# Mutating a nanobody against an AAA+ protein

Target, an AAA+ superfamily protein from Indibacter alkaliphilus (possibly one domain): MKIHFARGAVFENLILTEILKNELNQGQKPNVYYWRDNHQNVVDIIQEKNSKLIAYEIKSSETYHLDFLKGLKYIKKLAPDTTLKLIYAGELYQEREGIQIRNWKNLE

Starting nanobody, numbered sequentially: QVQLQESGGGLVQAGGSLRLSCAASGNTSGLASMGWYRQAPGKEREFVAGIFLRHIFYADSVKGRFTISRDNAKNTVYLQMNSLKPEDTAVYYCAAALFGEMKMYWGQGTQVTVSS

A model of the two together, with the target as the first chain:
């Protein structure tokens, strides 16, 4: 039987919590924004770190889908030097089209 | 809907300067990004410079020569282009993005021609 993560806001809150804990453990003040409207997301979270931007798309799925990169690709067009991360519940650890694909337990 | 009005293009000799302007009007609440892209004949449209969430970005080919700035009160972005090269010859497009959308709004473009 697979372990299923809670979907939607609960999974996003877990990822946000891990980002905040990582910043505090490094002695840094968190500077994190949502980039989404009430009904749709472009990406879930924008973080300012060391005068750079990091954009996160967060999916609770254990299975990678090509659609997952859509919002990050849009951000890449607006801000080419932004670090782009897809965080999900699966095990891929790679880079595709300049987008880092990571499991939620390994945000680096 | 956002409308973009560009100005400032023209013909200039290599080494010269031009200043482009782009004013945004319409529903400009939530402007997240404004910037400049360019397209030379036979090439893909490419990023030149942009402002996203108060951060400024430049393409490597224009760093140190071009400067982007913004007048928030007028919803206007400027591109100061110095030390122009013939390779900078292109149609320059202003673009804008609103927070919460995956749609870029485009101006009609302005021609910049740099003669040797």
């Amino acid at each position: 039987m697979k372990i299923h993560f809670a979907r939607g806001a609960v999974f996003e809150n877990l990822i946000l919590t891990e980002i905040l804990k990582n910043e505090l453990n490094q002695g840094q003040k968190p500077n994190v924004y949502y980039w989404r409207d009430n009904h749709q997301n472009v990406v879930d979270i924008i973080q300012e770190k060391n005068s750079k931007l990091i954009a996160y798309e967060i999916k609770s799925s254990e299975t990678y889908h090509l659609d997952f990169l859509k919002g990050l690709k849009y951000i890449k067009k607006l801000a080419p030097d932004t670090t782009l991360k897809l965080i999900y519940a699966g095990e891929l650890y790679q880079e595709r089209e300049g987008i880092q694909i990571r499991n939620w337990k390994n945000l680096e | 809907q956002v409308q973009l009005q560009e100005s400032g293009g023209g013909l200039v000799q290599a080494g010269g300067s031009l200043r482009l302007s782009c004013a945004a009007s319409g529903n400009t609440s939530g402007l997240a990004s404004m910037g400049w892209y360019r397209q030379a004949p036979g090439k893909e449209r490419e990023f030149v410079a942009g402002i996203f969430l108060r951060h400024i970005f430049y393409a490597d080919s224009v760093k140190g020569r071009f400067t982007i700035s913004r007048d928030n009160a007028k919803n206007t972005v400027y591109l100061q282009m110095n030390s122009l090269k013939p390779e900078d010859t292109a149609v320059y497009y202003c673009a804008a993005a609103l927070f919460g959308e995956m749609k870029m709004y485009w101006g009609q473009g302005t021609q910049v021609t740099v003669s040797s």

The target site spans helical residues including K70, Y74 and L78, strand residues including I46 and L53, and loops carrying W35, V42 and A79–D81. All structures and binding outcomes here are computed, not measured.

## Trial 1: F52W and M102Y

Binder F52, in CDR2, packs against target W35, L53, I75, L78 and A79; M102, in CDR3, meets target V42, K70 and Y74. The variant is predicted to bind far more loosely than the running best, the starting design. No reliable pose emerges, and either larger ring might crowd its surroundings.

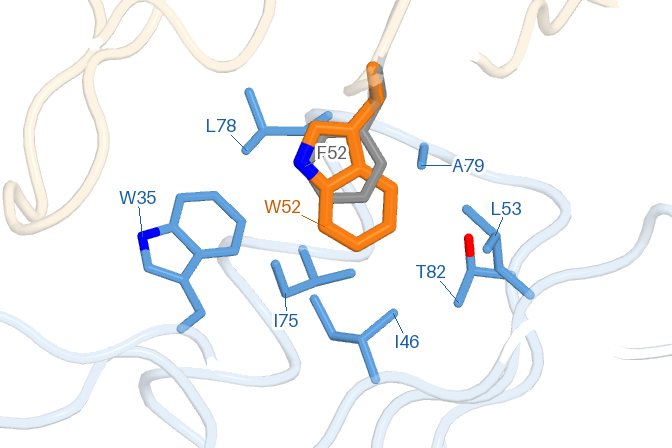
F52W near target W35, I75 and L78, with the old side chain gray, the new orange and target residues blue. Throughout, dashed lines are the polar contacts of just the one model drawn; the text counts only contacts that most of the models share.

## Trial 2: M102L and K103P

Binder M102 lies against target Y74, whose hydrogen bond to neighboring K103 uses the binder's backbone. These mutations are predicted to be detrimental to binding. The pose is uncertain; proline, which restricts the backbone and lacks an amide hydrogen, may disrupt that bond.

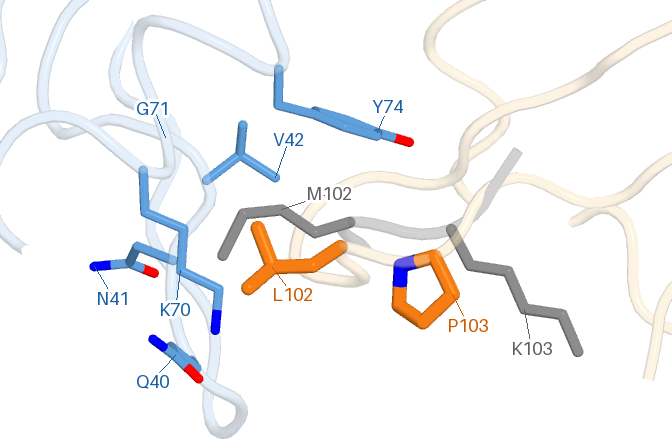
M102L and K103P near target V42, K70 and Y74.

## Trial 3: M102F and K103L

The same two contacts with target Y74 are involved. By prediction, this pair may render the binder less potent. Without a dependable pose, the effect of a rigid ring at 102 cannot be separated from that of losing lysine's charge.

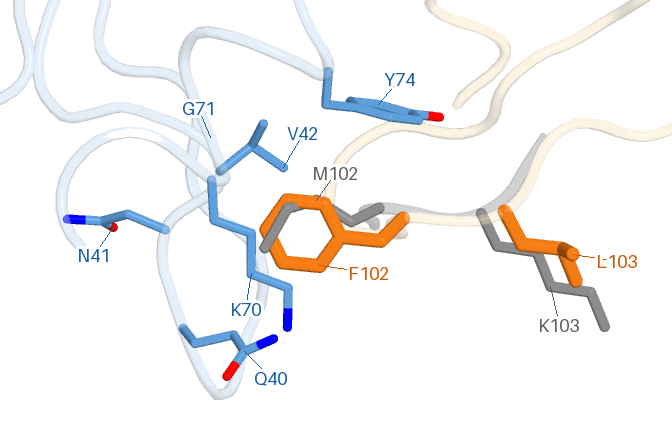
M102F and K103L beside target K70, G71 and Y74.

## Trial 4: F57L and L98R

Binder F57, in CDR2, covers target L53 and A79–D81, while L98, in CDR3, grazes target W35. The mutations are expected to strengthen the complex, and both enter the running best.

L57 retains only target A79 and D81, R98 still grazes W35, and binder E101 gains a backbone hydrogen bond to W35. That bond may help, but neither mutation can be credited alone.

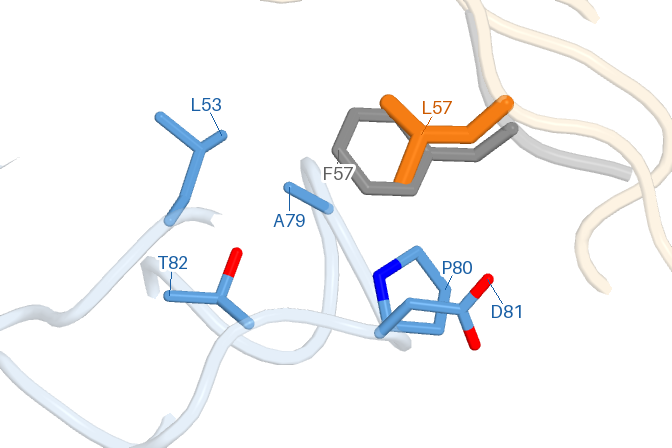
F57L beside target L53, A79, P80 and D81.

## Trial 5: L57E and M102L

Binder L57 rests on target A79 and D81, and M102 on V42, K70 and Y74. Predicted affinity falls sharply. No convincing pose forms, leaving the cause unresolved.

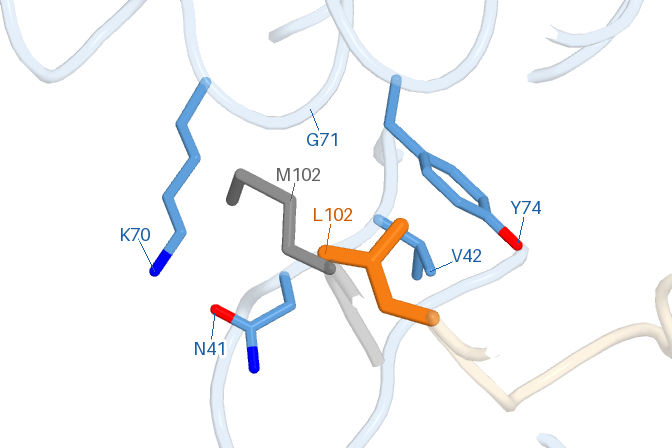
M102L near target V42, K70 and Y74.

## Trial 6: L57E and M104L

The same mutation beside target D81 now accompanies one at CDR3's M104, which packs on target Y74 and L78. As modelled, the binder appears much worse at binding. The pose is again unreliable; both trials share E57, but neither tests it alone.

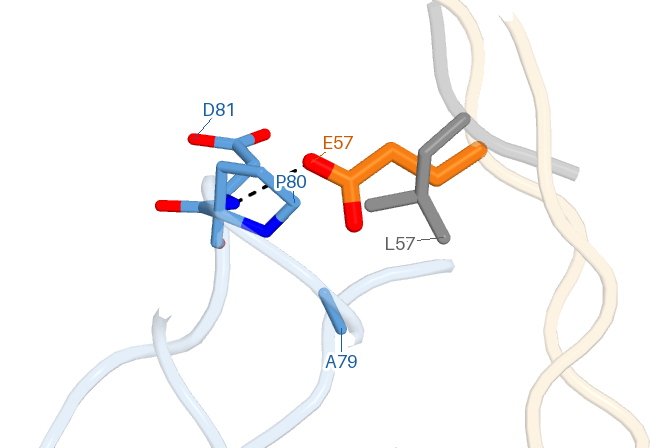
L57E near target A79, P80 and D81.

## Trial 7: S33D and L53I

Binder S33, in CDR1, brushes target L78, and binder L53, in CDR2, packs against target Y33 and I46. Computed binding is far looser. With no trustworthy pose, one can only suspect a charge beside hydrophobic L78 or isoleucine's different branching.

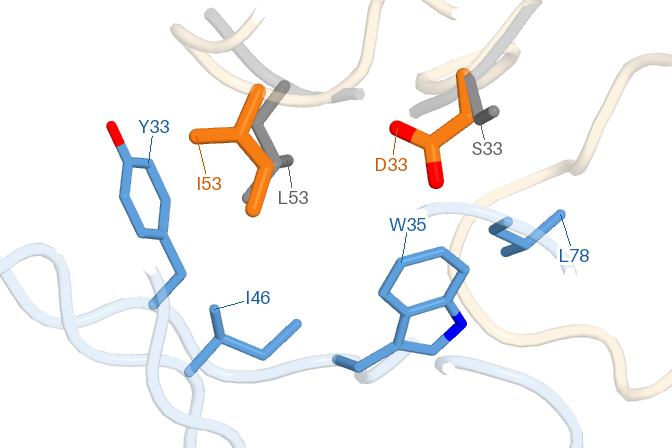
L53I and S33D, laid onto the earlier design's pose, with target Y33, W35, I46 and L78.

## Trial 8: H55L and F99Y

Binder H55, in CDR2, hydrogen-bonds to target E48 and packs on E48, S51 and L53; F99, in CDR3, lies on target W35. The pair is predicted to harm binding.

L55 keeps the packing and adds target K52, but cannot make the hydrogen bond, a plausible cost. Y99 stays on W35, while binder L57 loses target D81.

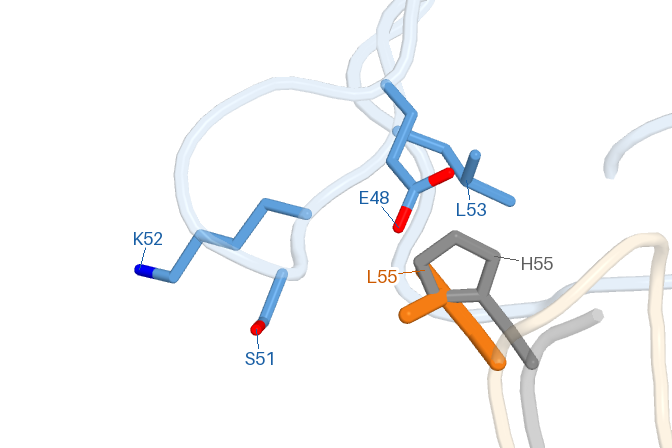
H55L among target E48, S51, K52 and L53.

## Trial 9: F99L and M102S

Binder F99 contacts target W35, and M102 spans V42, K70 and Y74. These mutations are predicted to leave the binder far less potent. No pose is dependable, though serine is plausibly too short and polar to replace methionine's packing.

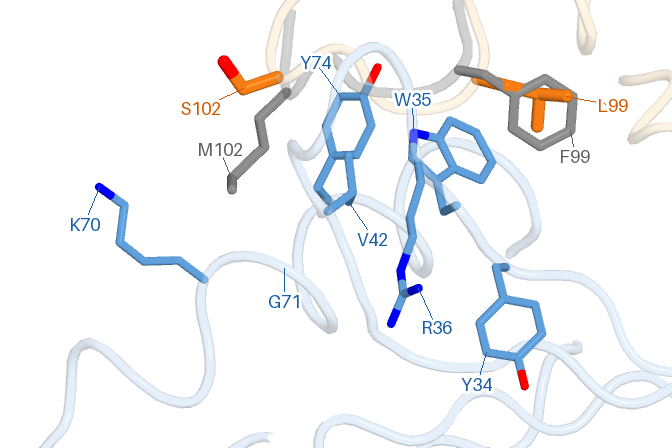
M102S and F99L, laid onto the earlier design's pose, near target W35, V42 and Y74.

## Trial 10: L57V and G100Y

Binder L57 touches target A79 and D81; G100, in CDR3, skims W35–D37, Q40 and V42. The complex is expected to weaken.

V57 keeps both contacts, while Y100 only brushes target Q40 and V42. Binder H55 trades its hydrogen bond to target E48 for one to D81, and binder A32 and F52 leave W35. Tyrosine may shift the loops while adding little packing.

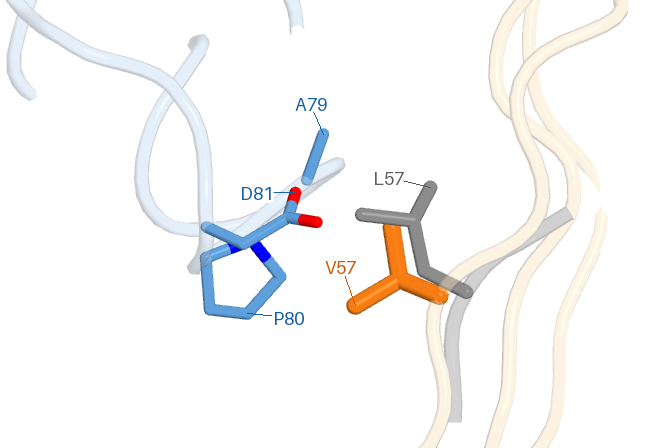
L57V beside target A79, P80 and D81.

## Trial 11: A32N and H55N

Binder A32, in CDR1, packs on target W35, and H55 hydrogen-bonds to target E48. Predicted affinity drops steeply, with no credible pose. Asparagine may be too polar at 32 or too short at 55.

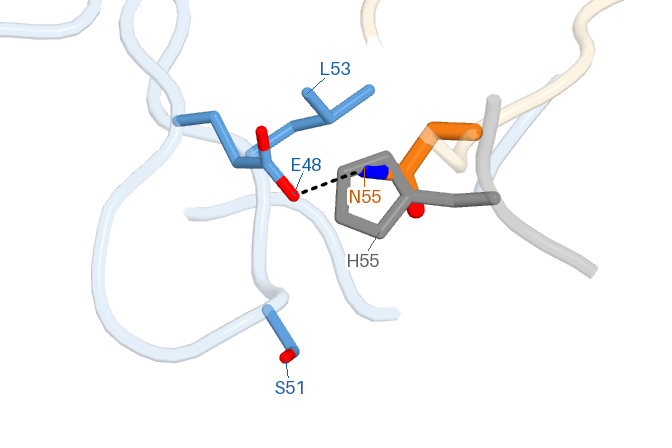
H55N near target E48, S51 and L53.

## Trial 12: R98E and F99M

Binder R98 lightly touches target W35, and F99 packs against it. The modelled binder appears worse at binding.

M99 keeps W35, and E98 gains a backbone hydrogen bond to target Y74. However, binder L53 leaves target Y33, R54 loses its salt bridge with target E48, and E101 loses its bond to W35. Together these losses may outweigh the gain.

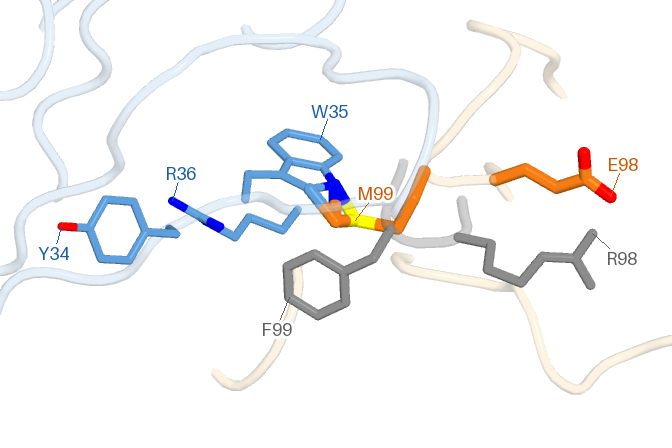
F99M and R98E near target Y34, W35 and R36.

## Trial 13: F99L and G100S

Binder F99 sits on target W35, with G100 skimming the adjoining loop. The variant is predicted to bind more tightly and becomes the running best.

L99 packs on target V42 and makes a backbone-to-backbone hydrogen bond with it, while S100 brushes Q40–V42. Binder R98 and E101 gain backbone hydrogen bonds to target Y74. Binder A32 and F52 leave W35, and R54 loses its salt bridge. CDR3 seems to settle more favorably, and the contrast with trial 9 suggests that L99 depends on its neighbors.

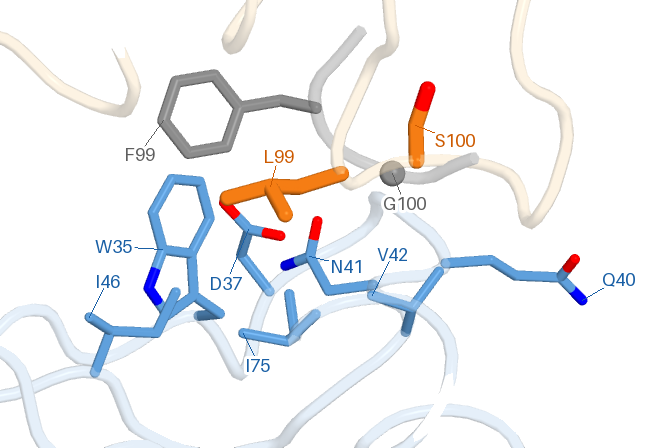
F99L and G100S near target W35, Q40, N41 and V42.

## Trial 14: L57F and M102L

Binder L57 meets target A79 and D81; M102 now touches V42, K70, G71 and Y74. The pair is predicted to be neutral for binding, so the running best stands.

F57 keeps both contacts, and L102 loses only G71. Leucine seems an adequate substitute here, so it may not have caused the setbacks in trials 2 and 5.

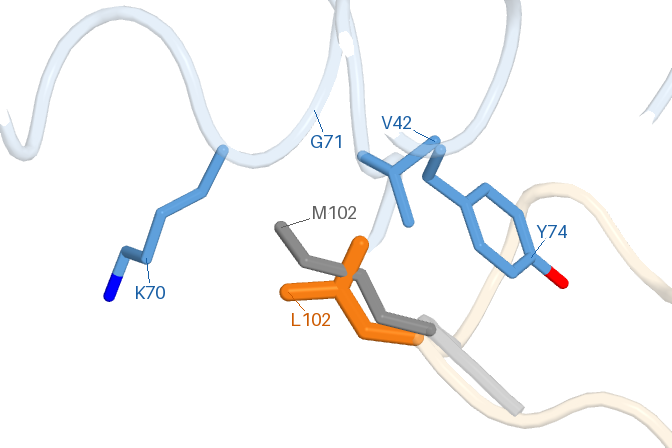
M102L against target V42, K70, G71 and Y74.

## Trial 15: S33Y and A97V

Binder S33 and CDR3's A97 both pack on target L78. Enlarging them is computed to render the binder much less potent. No reliable pose results, perhaps because L78 leaves little room.

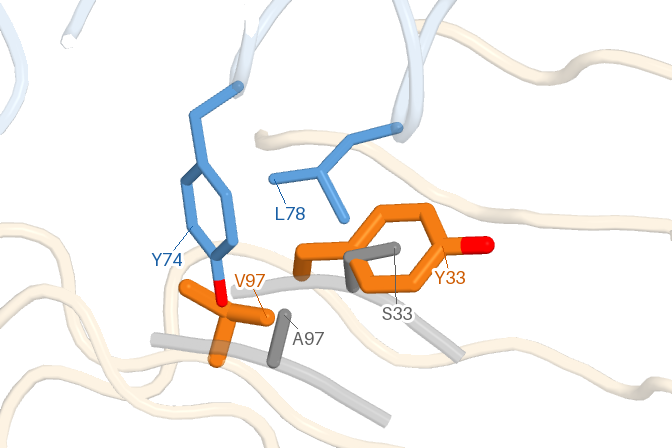
A97V and S33Y near target Y74 and L78.

## Trial 16: R54G and L57E

Binder R54, in CDR2, has no stable target contact, and L57 rests on target A79 and D81. The mutations are expected to strengthen the complex and are carried forward.

G54 makes no lasting contact. E57 keeps the packing and hydrogen-bonds to the backbone of target D81, despite the nearby like charge. Glycine's flexibility or the changed CDR3 may permit this fit, unlike in trials 5 and 6.

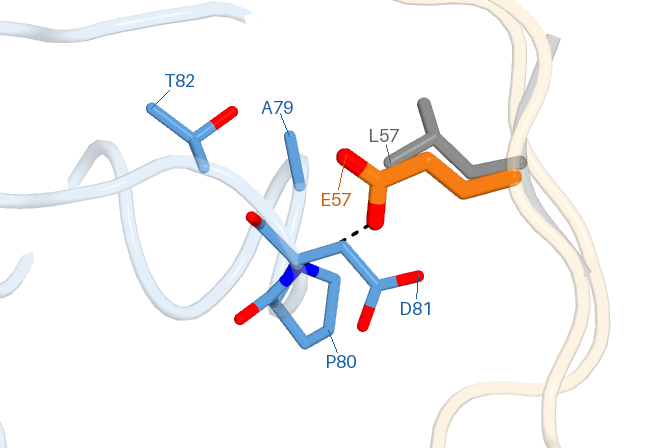
L57E beside target A79, P80, D81 and T82.

## What this target wants

The best design overall carries R54G, F57E, L98R, F99L and G100S: QVQLQESGGGLVQAGGSLRLSCAASGNTSGLASMGWYRQAPGKEREFVAGIFLGHIEYADSVKGRFTISRDNAKNTVYLQMNSLKPEDTAVYYCAAARLSEMKMYWGQGTQVTVSS

It is predicted to bind far better than the start, with a moderately confident interface.

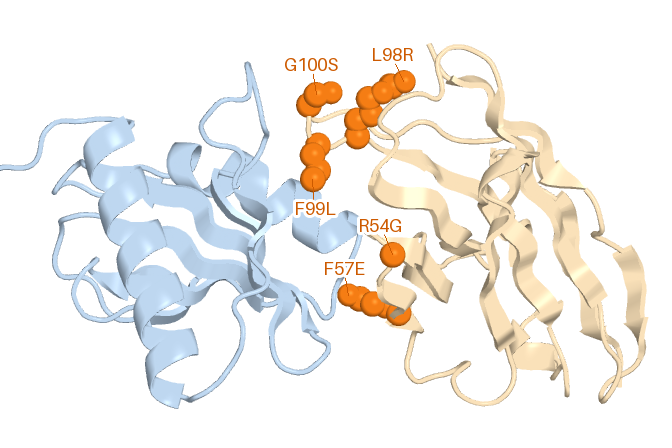
The final complex, target pale blue and binder pale orange, with changed side chains as orange spheres.

The predictions favor a hydrophobic center: binder F52 against target L53, I75 and A79, with small S33 and A97 and flexible M104 around target L78. In the framework, Y37 hydrogen-bonds to target K77's backbone and F47 packs on P80.

In CDR3, they favor leucine at 99 against target W35 and V42, paired with serine at 100, and methionine or leucine at 102. Backbone hydrogen bonds from binder 98, 101 and 103 reach target Y74. Position 57 accepts leucine, phenylalanine or glutamate, depending on context.

The predictions disfavor designs with extra bulk at binder 33, 52, 97 or 100, aspartate at 33, aromatics or serine at 102, or replacements for H55 or K103. Because every mutation came in a pair, these preferences remain inferences.